Fitting an antibody to a charged patch of helix and loop

How does an antibody grip a surface where charged, polar and oily side chains lie side by side? Covering a polar group strips away its water, so the binder must offer something in return. This is the problem posed by a helix-and-loop site on a DUF6415 family natural product biosynthesis protein from Streptomyces.

The target sequence is MATTEQHHRPTATDIARDVQLAESLARWPGDQRAQACRERLRDYIQLLADPAETQVRLMPTSRARDVAEQSIRHARRLLADGRHGDPGACLALLAGAVRHLMQYAGMPR

The starting antibody Fv is VH: EVQLVESGGGLVQPGGSLRLSCAASGFTFSEYGMNWVRQAPGKGLEWVSWINNSGDTTYYADSVKGRFTISRDNAKNSLSLQMNSLRDEDTAVYYCARELIKPFTIGMDVWGQGTTVTVSS VL: DIQMTQSPSSVSASVGDRVTITCRASQGISDFLAWYQQKPGKAPKFLIYAASRLQSGVPSRFSGSGSGTDFTLTISSLQPEDFATYYCLQDLHYPLTFGGGTKVEIK

Every structure here, and every judgment that binding rises or falls, is computed rather than measured. Numbering is sequential along each chain, and edits are made to the working design, the best so far.

Is light-chain His93Asp an upgrade? This CDR-L3 histidine rests against target Ser24 and hydrogen-bonds to it. The prediction is yes, a large upgrade, and it becomes the working design. Aspartate keeps those contacts, adds a hydrogen bond to target Trp28 and forms a salt bridge with target Arg27, which probably explains much of the gain. Elsewhere, two hydrogen bonds form to target Gln20 and two to target Gln32 disappear.

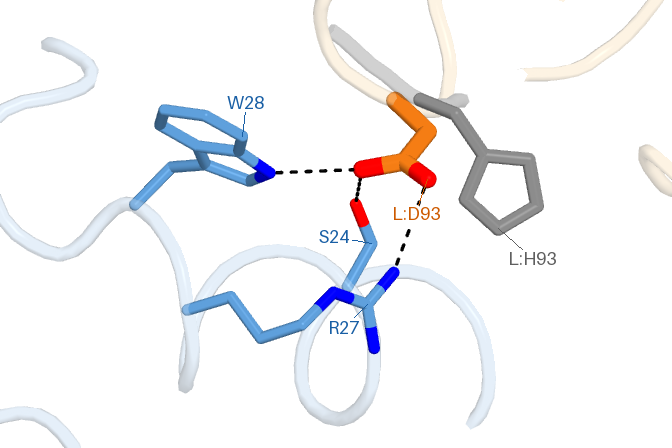
Light-chain His93Asp beside target Ser24, Arg27 and Trp28, with the old side chain gray, the new one orange and the target residues blue. In every panel, a dashed line is a polar contact in that particular model; the text goes by what most predictions agree on, which may be fewer bonds.

Would heavy-chain Gly33Lys + Tyr59Ile be worth keeping? The CDR-H1 glycine grazes target Gln32, while the CDR-H2 tyrosine lies against target Trp28 and Gly30 and hydrogen-bonds to their backbones. No, predicted binding declines sharply. No reliable bound arrangement emerges. Isoleucine lacks the hydroxyl and lysine adds bulk, so either edit could be responsible.

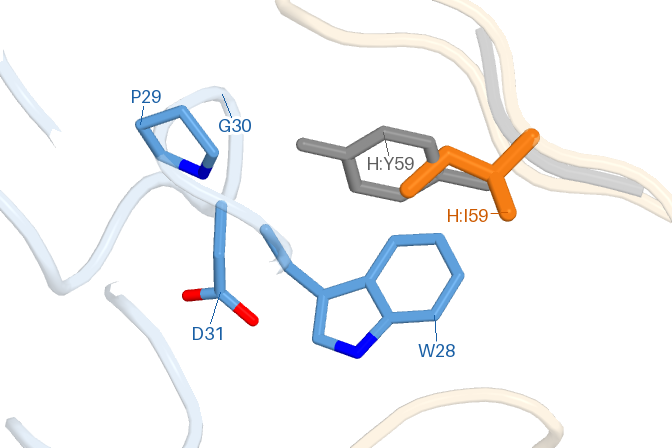
Heavy-chain Tyr59Ile, overlaid on the earlier pose, near target Trp28, Pro29, Gly30 and Asp31.

Should we expect light-chain Tyr94His to keep, gain or lose binding? This CDR-L3 tyrosine touches target Trp28 and Asp31, hydrogen-bonding to the latter. It is expected to lose binding, so tyrosine stays. Histidine retains the hydrogen bond and the tryptophan contact but no longer packs against the aspartate, suggesting that the smaller ring fills the space less well.

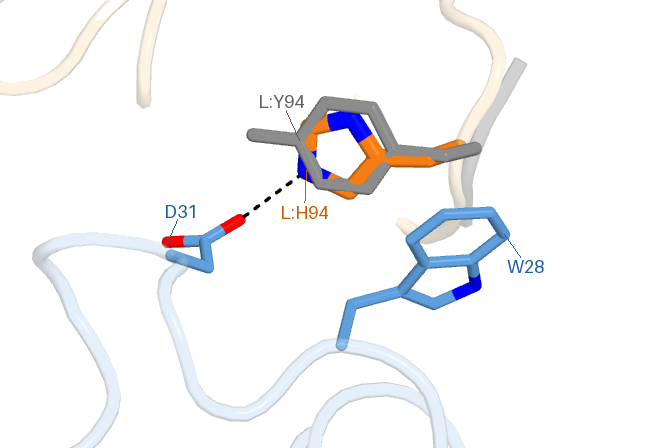
Light-chain Tyr94His beside target Trp28 and Asp31.

Weaker or stronger: the design with heavy-chain Ile106Gln? The isoleucine, in CDR-H3, leans on target Arg33. Much weaker, by prediction, and the edit is dropped. The complex cannot be modelled with confidence, but a polar amide may be a poor substitute for hydrocarbon against the arginine's long side chain.

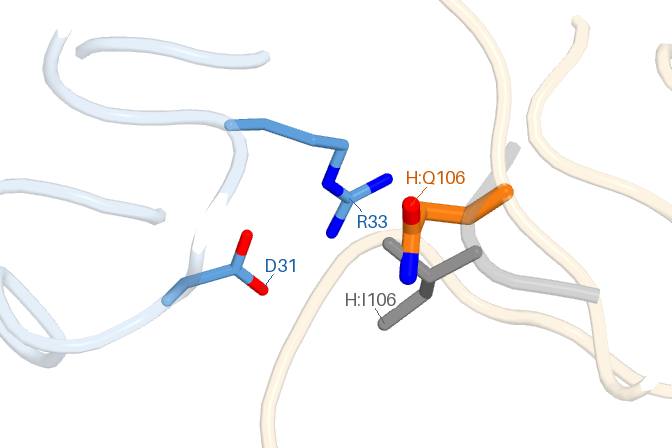
Heavy-chain Ile106Gln, overlaid on the earlier pose, near target Asp31 and Arg33.

Does light-chain Tyr94Arg undermine the working design or build on it? Again the tyrosine's contacts with target Trp28 and Asp31 are at stake. It builds on it, improving predicted binding, and is carried forward. Arginine still lies against the tryptophan and now forms a salt bridge with the aspartate. That pairing seems to outweigh the like charge of nearby target Arg33. CDR-H3 also gains contacts with target Gln32.

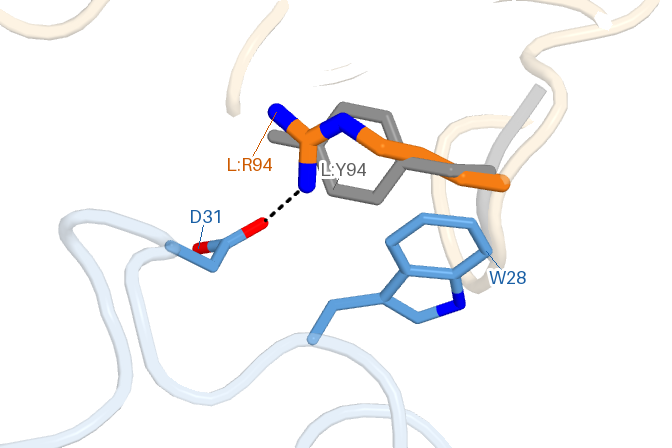
Light-chain Tyr94Arg beside target Trp28 and Asp31.

Is heavy-chain Glu99Asp + light-chain Asp93Asn an upgrade? The CDR-H3 glutamate hydrogen-bonds to target Gln32, and the light-chain aspartate engages target Ser24, Arg27 and Trp28. No, it is a large predicted downgrade. The shortened heavy-chain acid only brushes the glutamine, while asparagine keeps just the bond to the serine. Lost reach and lost charge may both contribute.

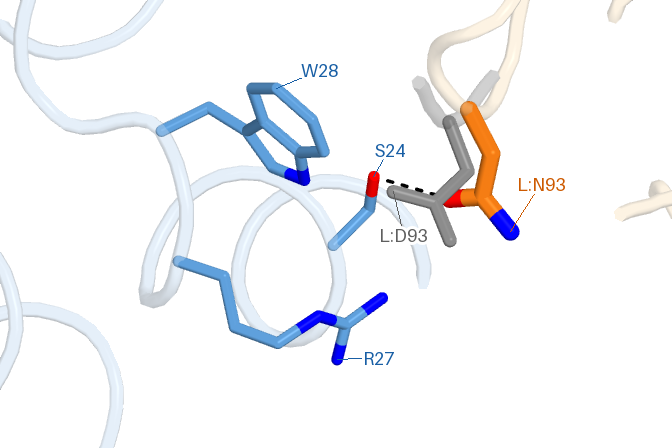
Light-chain Asp93Asn beside target Ser24, Arg27 and Trp28.

If light-chain Arg94Leu were adopted, would it be worth keeping? The arginine touches target Trp28 and pairs with target Asp31. No, computed binding falls steeply. The new contacts are uncertain, but leucine can offer the aspartate neither a charge nor a hydrogen bond, a plausible cause.

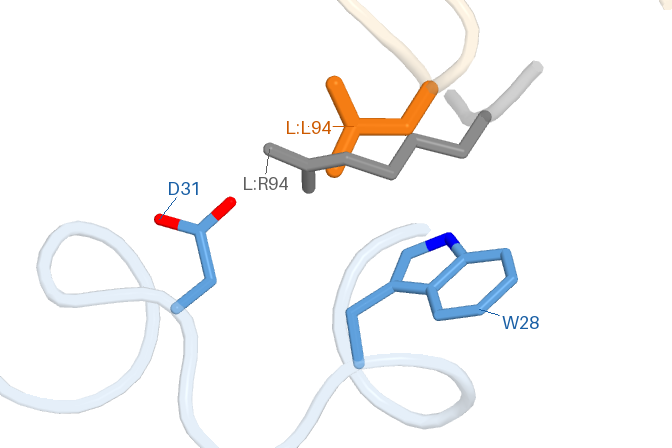
Light-chain Arg94Leu beside target Trp28 and Asp31.

Would light-chain Arg94Asn keep, gain or lose binding? It replaces the same arginine, beside target Trp28 and Asp31, with a neutral amide. It is expected to lose a great deal, so arginine remains. There is no trustworthy structure to inspect, though polarity without length or charge appears insufficient here.

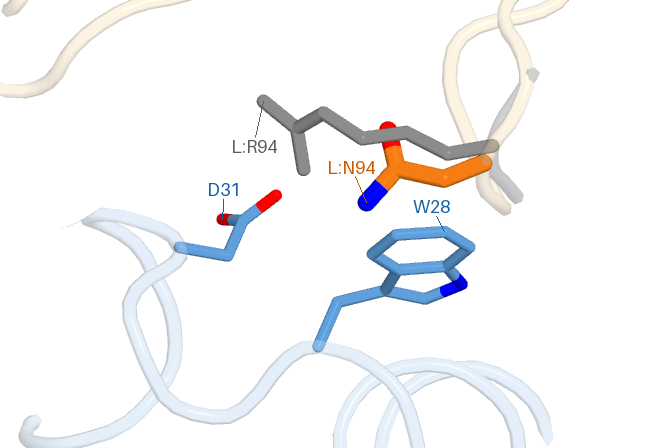
Light-chain Arg94Asn, overlaid on the earlier pose, near target Trp28 and Asp31.

Weaker or stronger: heavy-chain Ile106His + light-chain Arg94Ser? The isoleucine now touches target Gln32 and Arg33, and the arginine meets target Trp28 and Asp31. Far weaker, the prediction says, with no dependable placement on the target. Both positions have already proved sensitive to single edits, so the blame cannot be assigned to one.

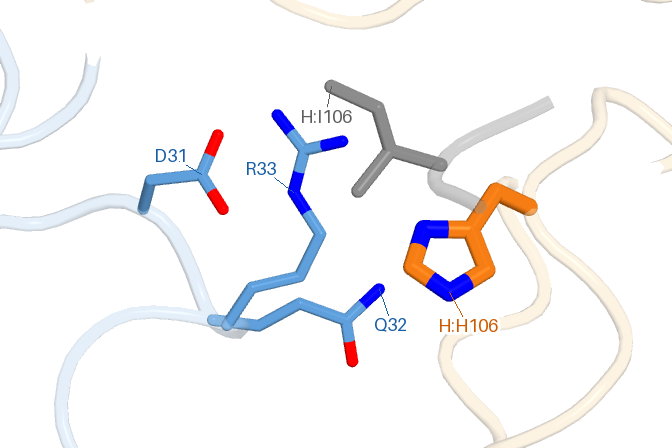
Heavy-chain Ile106His, overlaid on the earlier pose, near target Asp31, Gln32 and Arg33.

Does light-chain Ile29Arg build on the working design or undermine it? This CDR-L1 isoleucine makes only glancing contact with target Gln20. It undermines predicted binding badly. Arginine scarcely reaches the glutamine either, so its own contacts do not explain the result. It may disturb the loop's internal packing and shift the antibody, since some heavy-chain contacts with target Gly30 and Gln32 vanish.

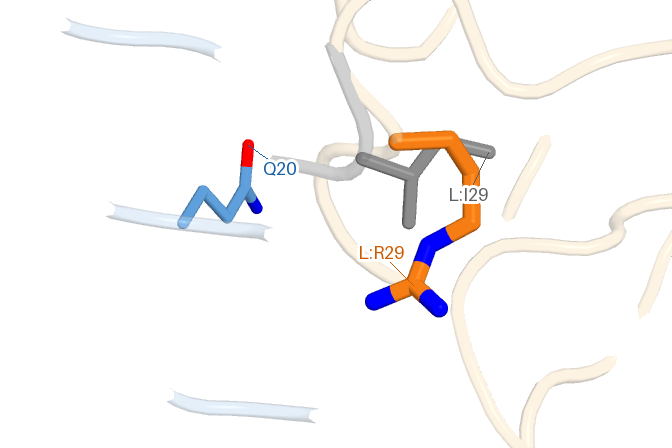
Light-chain Ile29Arg beside target Gln20.

Is heavy-chain Glu99Asp + Ile101Tyr an upgrade? Both sit in CDR-H3, where the glutamate hydrogen-bonds to target Gln32 and the isoleucine skims it. No, it is modelled as a large downgrade. Aspartate finds no lasting contact and tyrosine adds nothing new, while heavy-chain Tyr59 lets go of target Gly30. Both designs with the shorter acid fare poorly, suggesting that length matters, although neither isolates that edit.

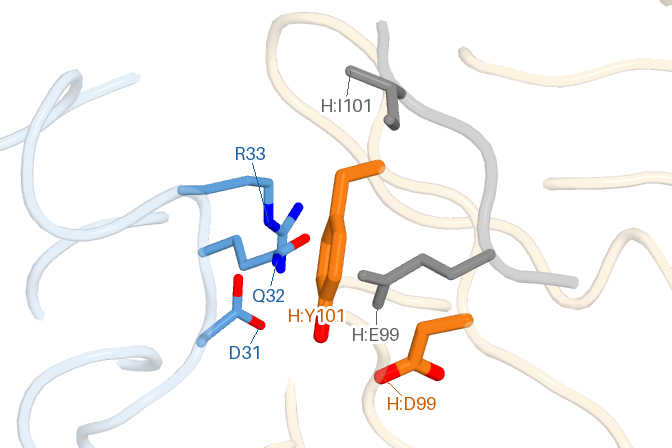
Heavy-chain Glu99Asp + Ile101Tyr near target Asp31, Gln32 and Arg33.

Would light-chain Leu92Phe be worth adopting? This CDR-L3 leucine nestles against target Gln20 and Leu21, with a backbone hydrogen bond to target Ser24. No, predicted binding declines greatly. The ring keeps that bond but trades packing on the target's leucine for packing on the serine, and CDR-H3 loses hydrogen bonds to target Gln32. The extra bulk probably nudges the interface out of register.

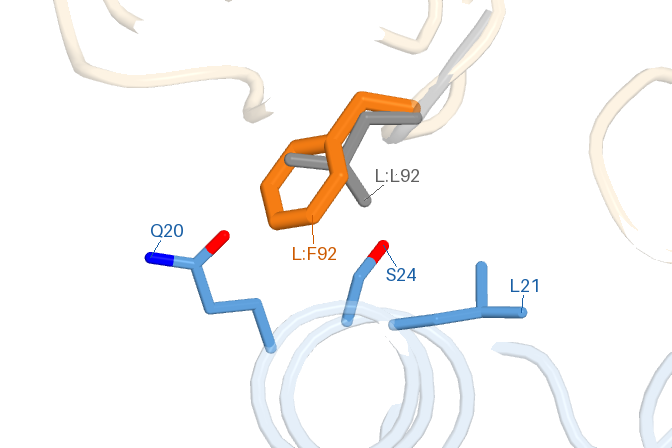
Light-chain Leu92Phe beside target Gln20, Leu21 and Ser24.

Is heavy-chain Leu100Ile + light-chain Leu92Ile likely to keep, gain or lose binding? The first leucine, in CDR-H3, makes a backbone hydrogen bond to target Gln32, and the second meets target Gln20, Leu21 and Ser24. A loss is expected, so both leucines stay. Light-chain Ile92 preserves its contacts, whereas heavy-chain Ile100 and neighboring Glu99 lose their bonds to target Gln32. Branching near the backbone may distort CDR-H3, but the two edits are not separated.

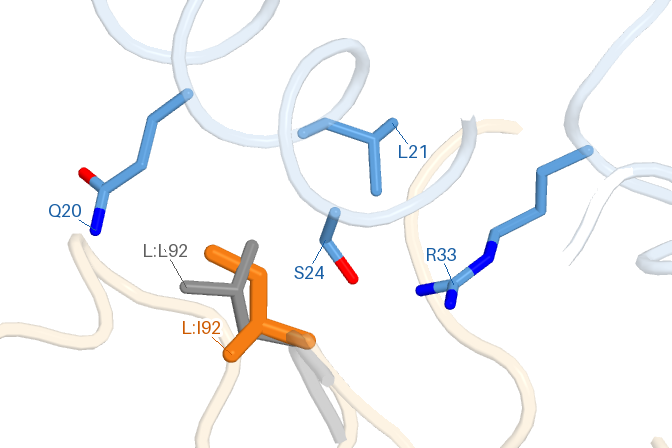
Light-chain Leu92Ile near target Gln20, Leu21, Ser24 and Arg33.

Weaker or stronger: heavy-chain Ile106Glu + light-chain Leu92Glu? The isoleucine rests on target Gln32 and Arg33, the leucine on target Gln20 and Leu21. Much weaker, as computed, and no convincing complex forms. Even on an arginine-rich surface, placing acids at packing positions may cost more in lost water than it returns in attraction.

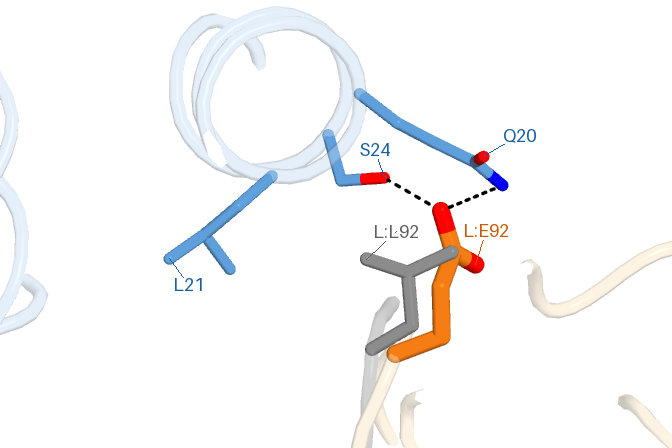
Light-chain Leu92Glu beside target Gln20, Leu21 and Ser24.

Does heavy-chain Pro103Asp + Phe104Leu undermine the working design or build on it? In CDR-H3, the proline has no stable target contact and the phenylalanine lies against target Arg17 and Arg40. It builds on it, with better predicted binding, and both edits are kept. Aspartate forms salt bridges with both arginines. Leucine settles among target Leu21, Ala36, Cys37 and Arg40, with a backbone hydrogen bond to target Arg33. Charge pairing and a closer fit probably help, though neither edit can take sole credit.

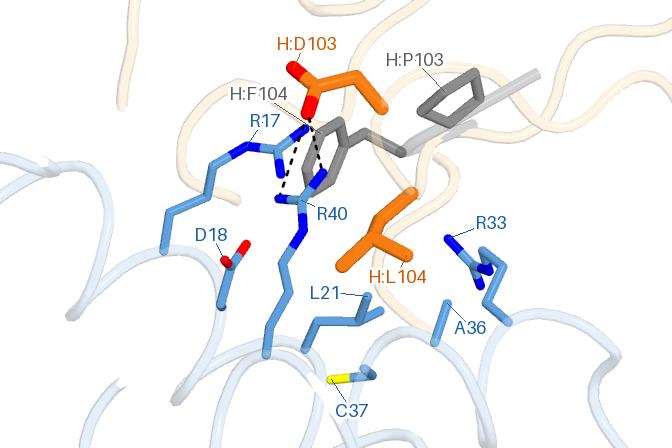
Heavy-chain Pro103Asp + Phe104Leu among target Arg17, Leu21, Arg33, Ala36, Cys37 and Arg40.

The best design overall combines light-chain His93Asp + Tyr94Arg with heavy-chain Pro103Asp + Phe104Leu. Its interface is modelled confidently, and it is predicted to bind far better than the start.

Its sequence is VH: EVQLVESGGGLVQPGGSLRLSCAASGFTFSEYGMNWVRQAPGKGLEWVSWINNSGDTTYYADSVKGRFTISRDNAKNSLSLQMNSLRDEDTAVYYCARELIKDLTIGMDVWGQGTTVTVSS VL: DIQMTQSPSSVSASVGDRVTITCRASQGISDFLAWYQQKPGKAPKFLIYAASRLQSGVPSRFSGSGSGTDFTLTISSLQPEDFATYYCLQDLDRPLTFGGGTKVEIK

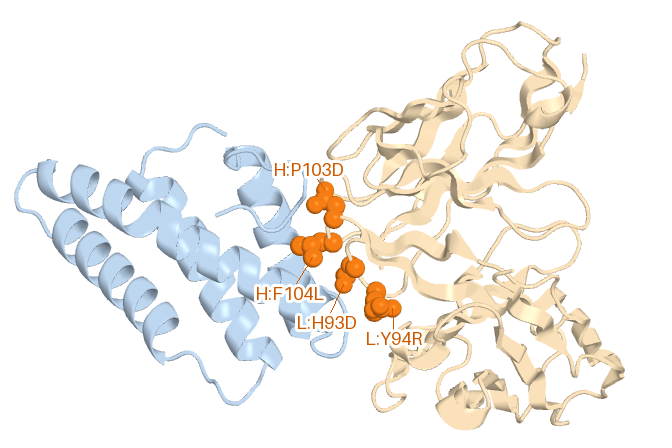
The whole final complex, with the target pale blue, the binder pale orange and the side chains that differ from the start as orange spheres.

What, then, does this target want? The predictions favor precisely placed charges: an acid at light-chain 93 for target Arg27, a long basic side chain at light-chain 94 for target Asp31 and Trp28, and an acid at heavy-chain 103 for target Arg17 and Arg40, together with leucine at heavy-chain 104. They favor medium-sized aliphatic side chains at light-chain 92 and heavy-chain 106. Less directly, they support keeping heavy-chain Tyr59, Glu99 and Leu100 by the target's loop. They disfavor short or purely oily residues at light-chain 94, polar replacements at heavy-chain 106, a bulky ring at light-chain 92, and arginine at light-chain 29, even though that position hardly meets the target.